Changes to a minibinder against a resolvase-type recombinase domain

A phenylalanine on a loop, just beyond a short strand, was the most distinctive residue of this site. It belonged to a resolvase/invertase-type recombinase catalytic domain-containing protein from Streptomycetaceae, and the site also took in a helix and a second loop of that target. The binder was a helical miniprotein of 73 residues.

Target sequence: MNHKTSVAYGYMRVFCDVTSQQVLAMEARIHRFAQVERLQLVSIYNEFVNGDQSVFNDLVTEVKRASAEVVIVPSLRHFSRNGLLQSLMLSRLEDAAGVEVLTLKEDGADREVPQ

Starting binder sequence: MSELRKQLYEIFKKEPAAEYLARFVSDNNKAARLTKSTLKGLLSFVKKLKDSGKFSEESFKEFESIVNAVLAQ

The predicted pose of the binder on its target:
Amino acid sequence: MNHKTSVAYGYMRVFCDVTSQQVLAMEARIHRFAQVERLQLVSIYNEFVNGDQSVFNDLVTEVKRASAEVVIVPSLRHFSRNGLLQSLMLSRLEDAAGVEVLTLKEDGADREVPQ
Amino acid sequence: MSELRKQLYEIFKKEPAAEYLARFVSDNNKAARLTKSTLKGLLSFVKKLKDSGKFSEESFKEFESIVNAVLAQ
């Protein structure tokens, strides 16, 4: 039985207050997640401007064109910290583009990053 | 586009805090996304790195010159 591996894309926002090593580690986590879930990860889209959606809009266009099945994000805050906008962006991917949005699992860290 | 990637790579590889950016501009899977909108985003991002002391002013001016030339086309 020949089944095609599900096509996935990644999306993450790159914050200027994190190191390159932290960014690379997050990308590695996305790659590892795709490998464990047996997804074909085509590319990770990176948004560099706080509050900007230019790259996200490009991602929506690409996942529709490619008939992608999955988008992986580290967490939904990478869409936005504003709950309404976060929900709208999620809906654009899930409802308009027909992809499933999957997040990375939480780390076991106790309180290294206060929220 | 290939020449743009090379120019940006050479700038970013000289900056210790910009290893990710060097990889970003040189990665074949990401290279197709050096659109004008992405370059504008990178300008703003790298300027913030420079203002916070994480990216040299000399490298930023070289980067800015290249990107502005592309954006002017």
């Amino acid at each position: 039985m020949n089944h095609k591996t599900s096509v996935a894309y990644g999306y993450m926002r790159v914050f200027c207050d994190v190191t390159s090593q932290q960014v690379l580690a997050m990308e590695a986590r996305i790659h590892r997640f795709a490998q464990v879930e047996r997804l074909q990860l085509v590319s990770i889209y990176n948004e560099f401007v706080n509050g900007d959606q230019s790259v996200f809009n490009d991602l929506v266009t690409e996942v529709k064109r490619a008939s992608a099945e999955v988008v992986i994000v580290p967490s939904l805050r990478h869409f936005s910290r504003n709950g309404l906008l976060q929900s709208l962006m999620l809906s654009r991917l899930e409802d308009a583009a027909g992809v499933e949005v999957l997040t990375l699992k939480e780390d076991g860290a106790d309180r290294e990053v206060p929220q | 586009m290939s020449e743009l990637r090379k120019q940006l790579y050479e700038i970013f590889k000289k900056e210790p805090a910009a290893e990710y950016l060097a990889r970003f501009v040189s990665d074949n899977n990401k290279a197709a996304r050096l659109t004008k909108s992405t370059l504008k985003g990178l300008l703003s991002f790298v300027k913030k790195l420079k203002d916070s002391g994480k990216f040299s002013e000399e490298s930023f001016k070289e980067f800015e010159s290249i990107v502005n030339a592309v954006l002017a086309q």

All structures and outcomes here were computed from models of the interface, and none was measured. At the start, the loop phenylalanine, target F48, lay against binder Y20, L21, F24, L42 and F45. Each mutant was made from, and compared with, the best design up to that point, called the reference.

The first mutant combined R23H and S37A. Binder R23, in helix 2, rested against target L24, while S37, in helix 4, only grazed target S54 and D58. Predicted affinity rose, and both changes were kept. H23 still lay against L24, and A37 brushed S54. A compact ring may have suited the leucine, or alanine may have steadied its helix, but the two effects could not be separated.

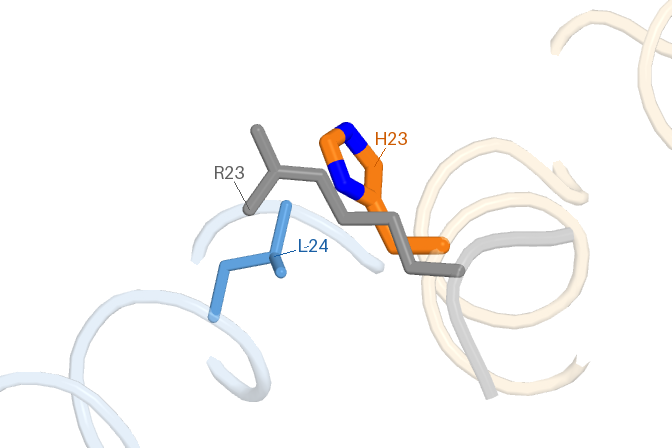
R23H beside target L24, with the old side chain in gray, the new one in orange and the target in blue. Dashes in these pictures mark polar contacts in a single prediction; some don't hold up in repeat predictions, and the text doesn't count them.

F45H changed a binder helix 4 residue that touched target V14, C16 and F48. Predicted affinity rose, and this mutant became the reference. Histidine kept the same partners. Elsewhere, binder R33 gained a hydrogen bond to the backbone of target I44, while binder A17 lost its bond to target S20 and binder Y20 let go of target E27. A smaller, more polar ring may have let the binder settle toward the strand.

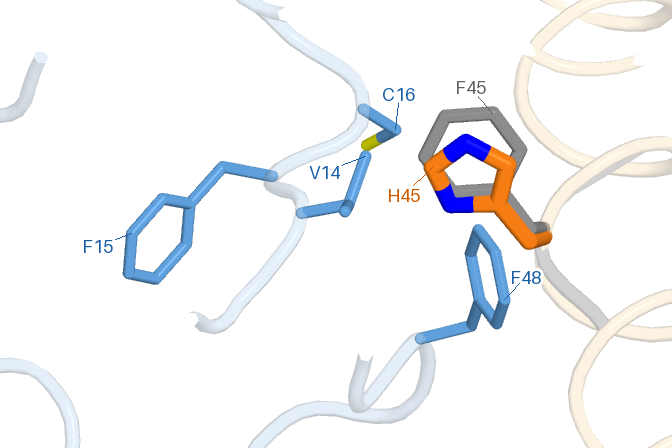
F45H among target V14, F15, C16 and F48.

F24Y and K30P came together. Binder F24, in helix 2, lay against target N46 and F48. Binder K30, in helix 3, formed a salt bridge with target E27, touched I44 and hydrogen-bonded to N46. Predicted affinity fell. Y24 kept the old partners, but P30 only skimmed target V42 and S43, and binder R33 lost its bond to I44. New hydrogen bonds from binder H23 and T35 to target E27 and D58 apparently did not make up for the losses.

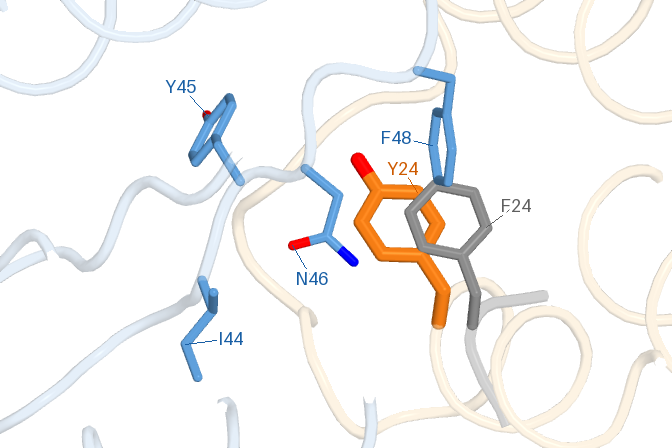
F24Y near target I44, Y45, N46 and F48.

F24K and H45V replaced two binder rings that met target F48, the first also touching N46 and the second V14 and C16. Predicted affinity fell sharply, and the binder could no longer be placed reliably. A flexible, charged lysine and a short valine probably could not cover F48 as the rings had, though the share of each change was unknown.

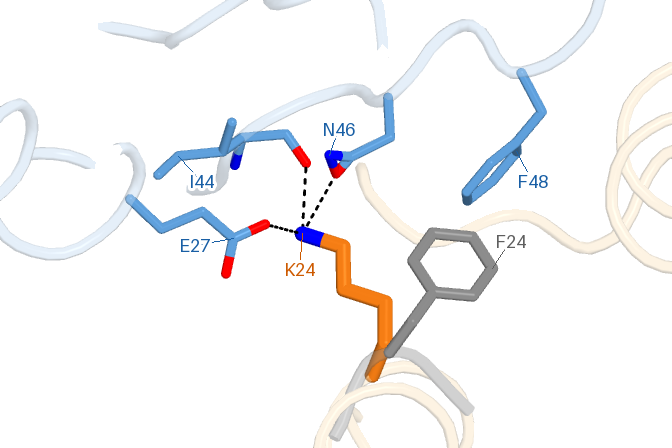
F24K with target E27, I44, N46 and F48.

F24Y was then made alone, adding a hydroxyl to the binder ring beside target N46 and F48. The result was a fall in predicted affinity. Tyrosine held both contacts, but binder K30 lost its salt bridge to target E27 and its bond to N46, and binder R33 lost its bond to target S43. In this background, the hydroxyl may have disturbed the polar network next to it.

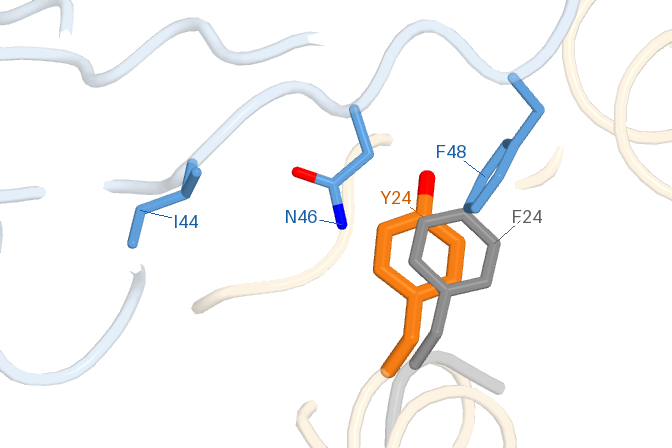
F24Y beside target I44, N46 and F48.

N29Y and R33V both lay in binder helix 3. N29 made only light contact with target V42 and S43, whereas R33 hydrogen-bonded to S43 and the I44 backbone and leaned on Y45. Predicted affinity fell a long way, with no dependable model of the complex. Valine has neither the reach of arginine nor its side-chain donors, which offered a likely explanation, although the bulky tyrosine could also have interfered.

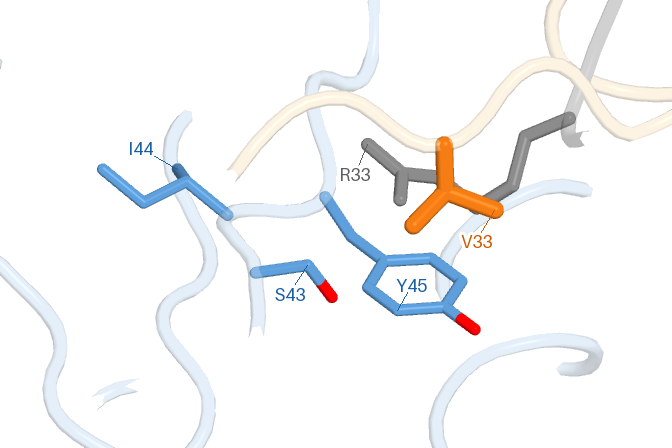
R33V next to target S43, I44 and Y45.

T38I and S44V made binder helix 4 more hydrophobic. T38 had no consistent target partner, and S44 just reached target V49. Predicted affinity fell. The new side chains merely brushed target V55 and V49, while binder K30 slipped off target I44 and binder R33 lost both its hydrogen bonds to the strand. The added hydrocarbon seemed to gain little at the edge while unsettling helix 3.

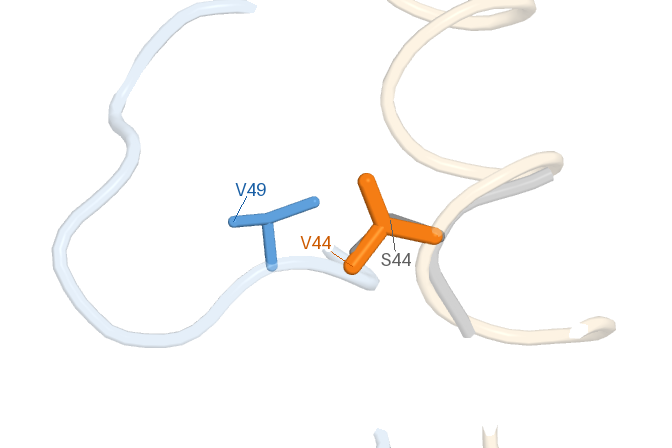
S44V beside target V49.

K30Q put a neutral amide in place of the binder lysine that engaged target E27, I44 and N46. With this single change, predicted affinity fell. Q30 made only glancing contact with target V42 and S43, and binder R33 lost its bond to the I44 backbone. Binder R33, T35 and A37 found new contacts with target E62, D58 and S54, respectively. Polarity alone was apparently no substitute for the charge and length of lysine.

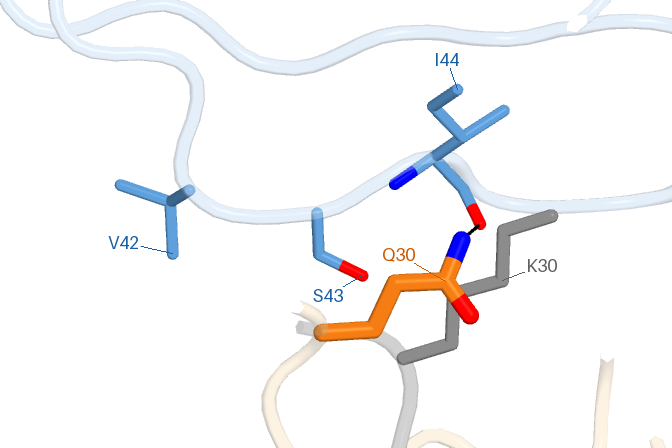
K30Q near target V42, S43 and I44, with the old binder laid onto the new pose.

The next mutant carried R33I and T38I. Binder R33 held target S43, I44 and Y45, and binder T38 had no regular contact. Predicted affinity fell steeply, and the binding arrangement became uncertain. T38I had already appeared in a milder loss, so suspicion rested mainly on removing the arginine, whose hydrogen bonds isoleucine could not supply. R33 was never changed alone, however.

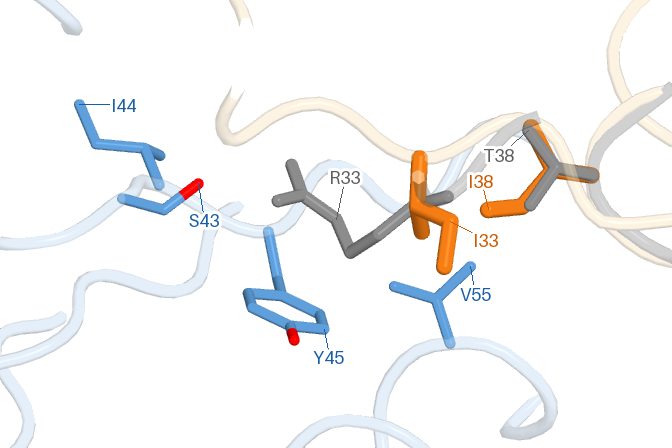
R33I and T38I laid onto the earlier design's pose, with target S43, I44, Y45 and V55.

E19S shortened a binder helix 2 residue that lay along target L24. There was a large fall in predicted affinity. S19 hydrogen-bonded to target S20, as did binder A17, but position 19 no longer covered L24, and binder K30 lost contact with target I44. The glutamate's length or charge may have mattered more than these new bonds, since exposed hydrogen bonds must compete with water.

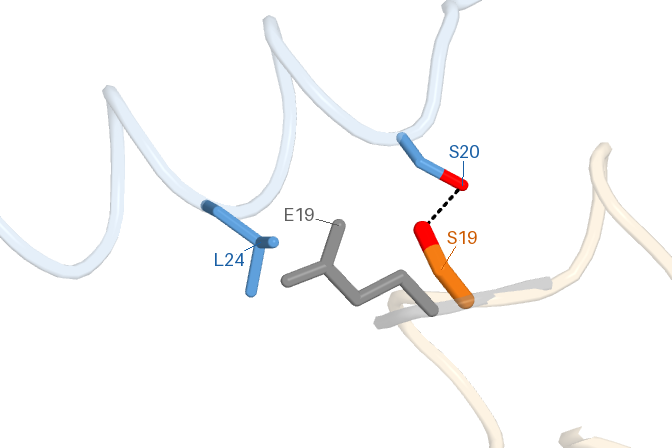
E19S with target S20 and L24.

H45E was paired with K54M. Binder H45 sat against target V14, C16 and F48, and K54, in a binder loop, lightly touched target C16, D17 and V18. Predicted affinity fell heavily, and no trustworthy placement emerged. A carboxylate would probably have been costly to bury among the nonpolar neighbours of position 45, though losing the lysine may have contributed.

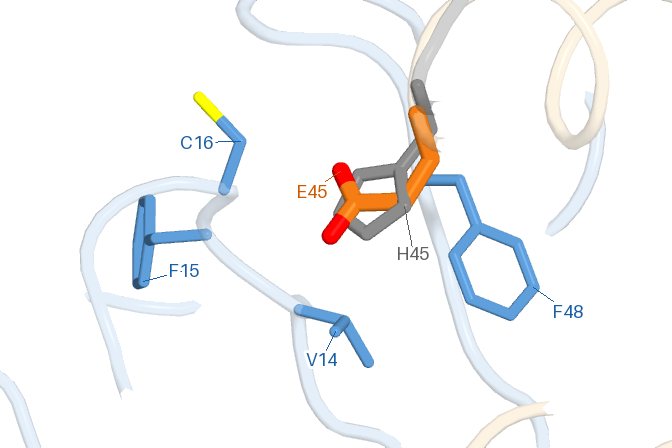
H45E laid onto the earlier design's pose, among target V14, F15, C16 and F48.

H23R and H45F restored two starting residues, replacing the binder histidines that touched target L24 and target V14, C16 and F48, respectively. Predicted affinity fell. R23 still met L24, F45 added target F15, and binder Y20 regained bonds to target E27 and N46. Against that, binder K30 and L49 lost their contacts with target I44 and C16. The result agreed with the earlier gain from F45H, and suggested that the extra contacts were worth less than those they displaced.

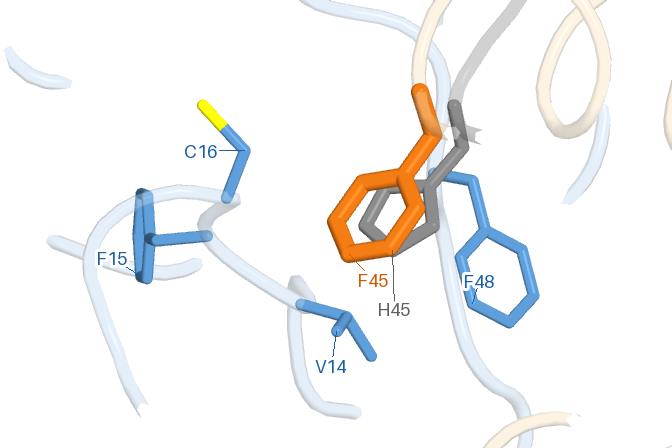
H45F among target V14, F15, C16 and F48.

D27S and K30P changed a binder loop residue with no lasting target contact and the lysine that held target E27, I44 and N46. Predicted affinity fell for this pair. Neither new residue engaged the target steadily. Binder H23 and N29 bonded to E27 and binder A31 to the I44 backbone, but binder R33 lost its strand bonds and binder L49 left target C16. Proline, which lacks both a charge and a backbone NH, probably rearranged helix 3.

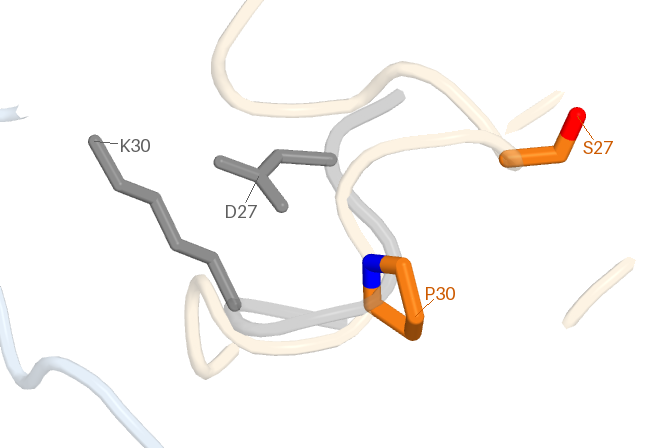
K30P and D27S, with the old binder laid onto the new pose and no target residue close enough to draw.

K30W placed a large aromatic group where the binder lysine met target E27, I44 and N46. Predicted affinity fell. Tryptophan kept a hydrogen bond to N46 and reached target F48, while binder H23 bonded to E27 and binder F24 gained target V14 and V23. The salt bridge was gone, as it had been with glutamine and proline, and the extra packing seemingly did not replace it.

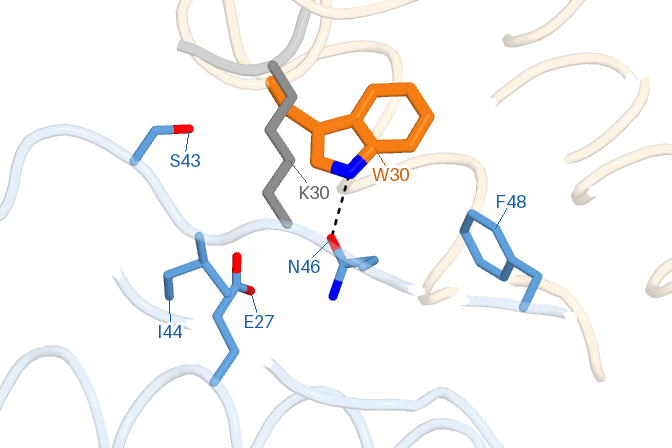
K30W with target E27, S43, I44, N46 and F48.

R5Q was combined with F24Y. Binder R5, in helix 1, had no stable target contact, and binder F24 rested on target N46 and F48. Predicted affinity rose, and both changes entered the reference. Y24 kept the same partners, and Q5 stayed out of steady contact. Because F24Y alone had been unfavorable, the gain appeared to depend on R5Q, by itself or together with the tyrosine. The contacts did not explain it.

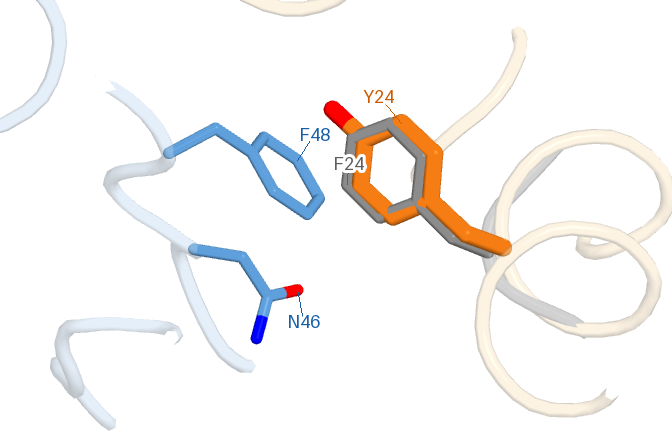
F24Y against target N46 and F48.

E19L and H45W followed. In the updated reference, binder E19 touched target L24 and had a backbone hydrogen bond with S20, while binder H45 met target V14, C16 and F48 and also bonded to the F48 backbone. Predicted affinity fell sharply. L19 hardly reached S20 or L24, and W45 kept its neighbours without the hydrogen bond. Binder A17 and Y20 gained bonds to target S20 and E27, but binder Y20, K30 and L49 lost target V14, I44 and C16, respectively. The larger ring may have shifted the binder, although position 19 had been sensitive on its own.

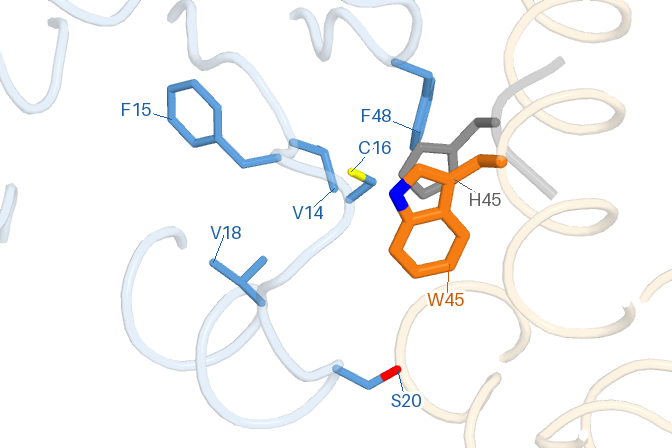
H45W among target V14, F15, C16, V18, S20 and F48.

Y20Q and K30M altered two well-connected binder residues. Y20 lay across target V14, S20, V23 and L24, with a backbone hydrogen bond to S20, and K30 linked target E27, I44 and N46. Predicted affinity fell far below that of the reference, and the binder's position was unresolved. Losing a broad aromatic surface and a salt bridge together was the likely cause.

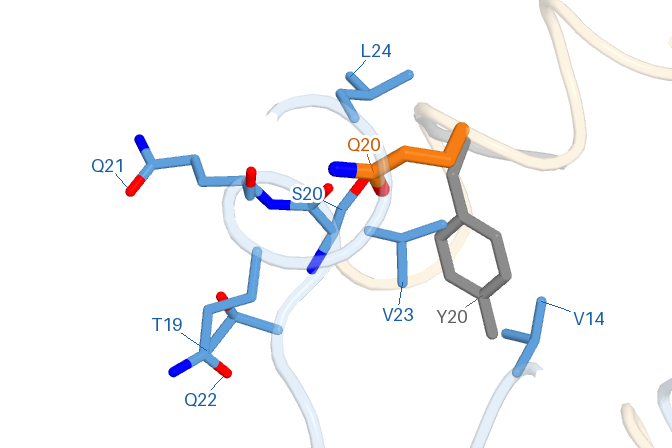
Y20Q laid onto the earlier design's pose, with target V14 and T19 through L24.

T38Q lengthened a binder helix 4 residue that had no persistent target partner. Predicted affinity fell. Q38 did settle against target V55, but binder K30 lost its hold on target E27, I44 and N46. A contact at the rim seemed to have come at the expense of more valuable ones in the middle.

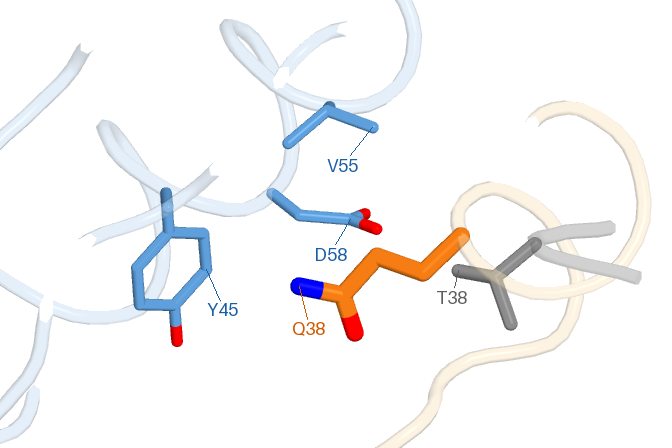
T38Q near target Y45, V55 and D58.

A18L enlarged a binder loop residue, just before helix 2, that grazed target S20. Predicted affinity rose, and the change was kept. L18 also only grazed S20, and binder E19 lost its backbone hydrogen bond there, so the contacts gave no clear reason for the gain.

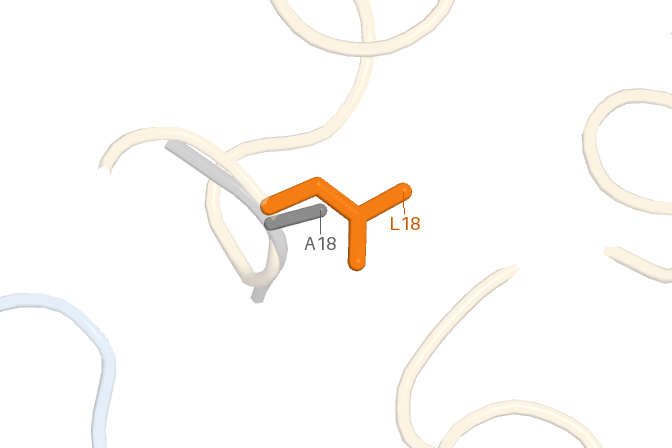
A18L, with no target residue close enough to draw.

That mutant was the best design overall. It carried R5Q, A18L, R23H, F24Y, S37A and F45H, its interface was modelled with confidence, and its predicted affinity stood far above that of the start.

Final binder sequence: MSELQKQLYEIFKKEPALEYLAHYVSDNNKAARLTKATLKGLLSHVKKLKDSGKFSEESFKEFESIVNAVLAQ

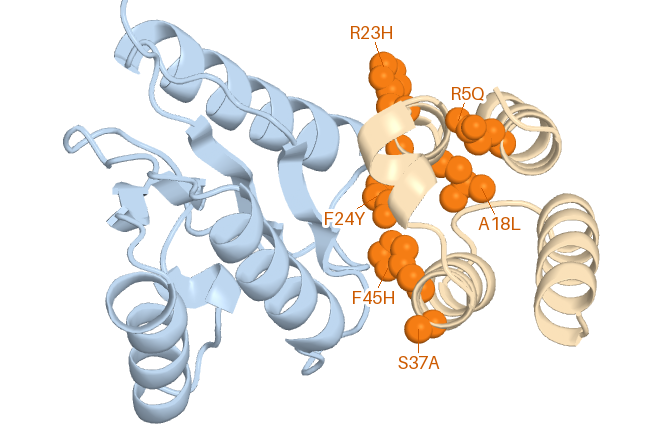
The whole final complex, with the target in pale blue, the binder in pale orange and the side chains that differ from the start as orange spheres.

The predictions favored a binder that surrounded target F48 with rings and leucines, here binder L21, Y24, L42 and H45. At binder position 45, histidine did better than phenylalanine, fitting against target V14 and C16 and, in the final model, bonding to the F48 backbone. Valine, glutamate and tryptophan there all accompanied large losses, each alongside another change. Position 24 appeared to need an aromatic ring, with tyrosine favored only in the company of R5Q. Along the target helix, the preferred arrangement had binder Y20 spread over target S20, V23 and L24, with binder E19 and H23 also covering L24.

Along the target strand, the predictions favored two long, positive binder side chains: K30, reaching target E27, I44 and N46, and R33, reaching target S43, I44 and Y45. Every mutant that replaced either had lower predicted affinity. The models also argued against shortening binder E19 to serine and against enlarging binder T38 toward target V55, since new contacts did not pay when K30 or R33 lost theirs. Binder positions 5 and 18 offered room for predicted gains while making little or no contact with the target.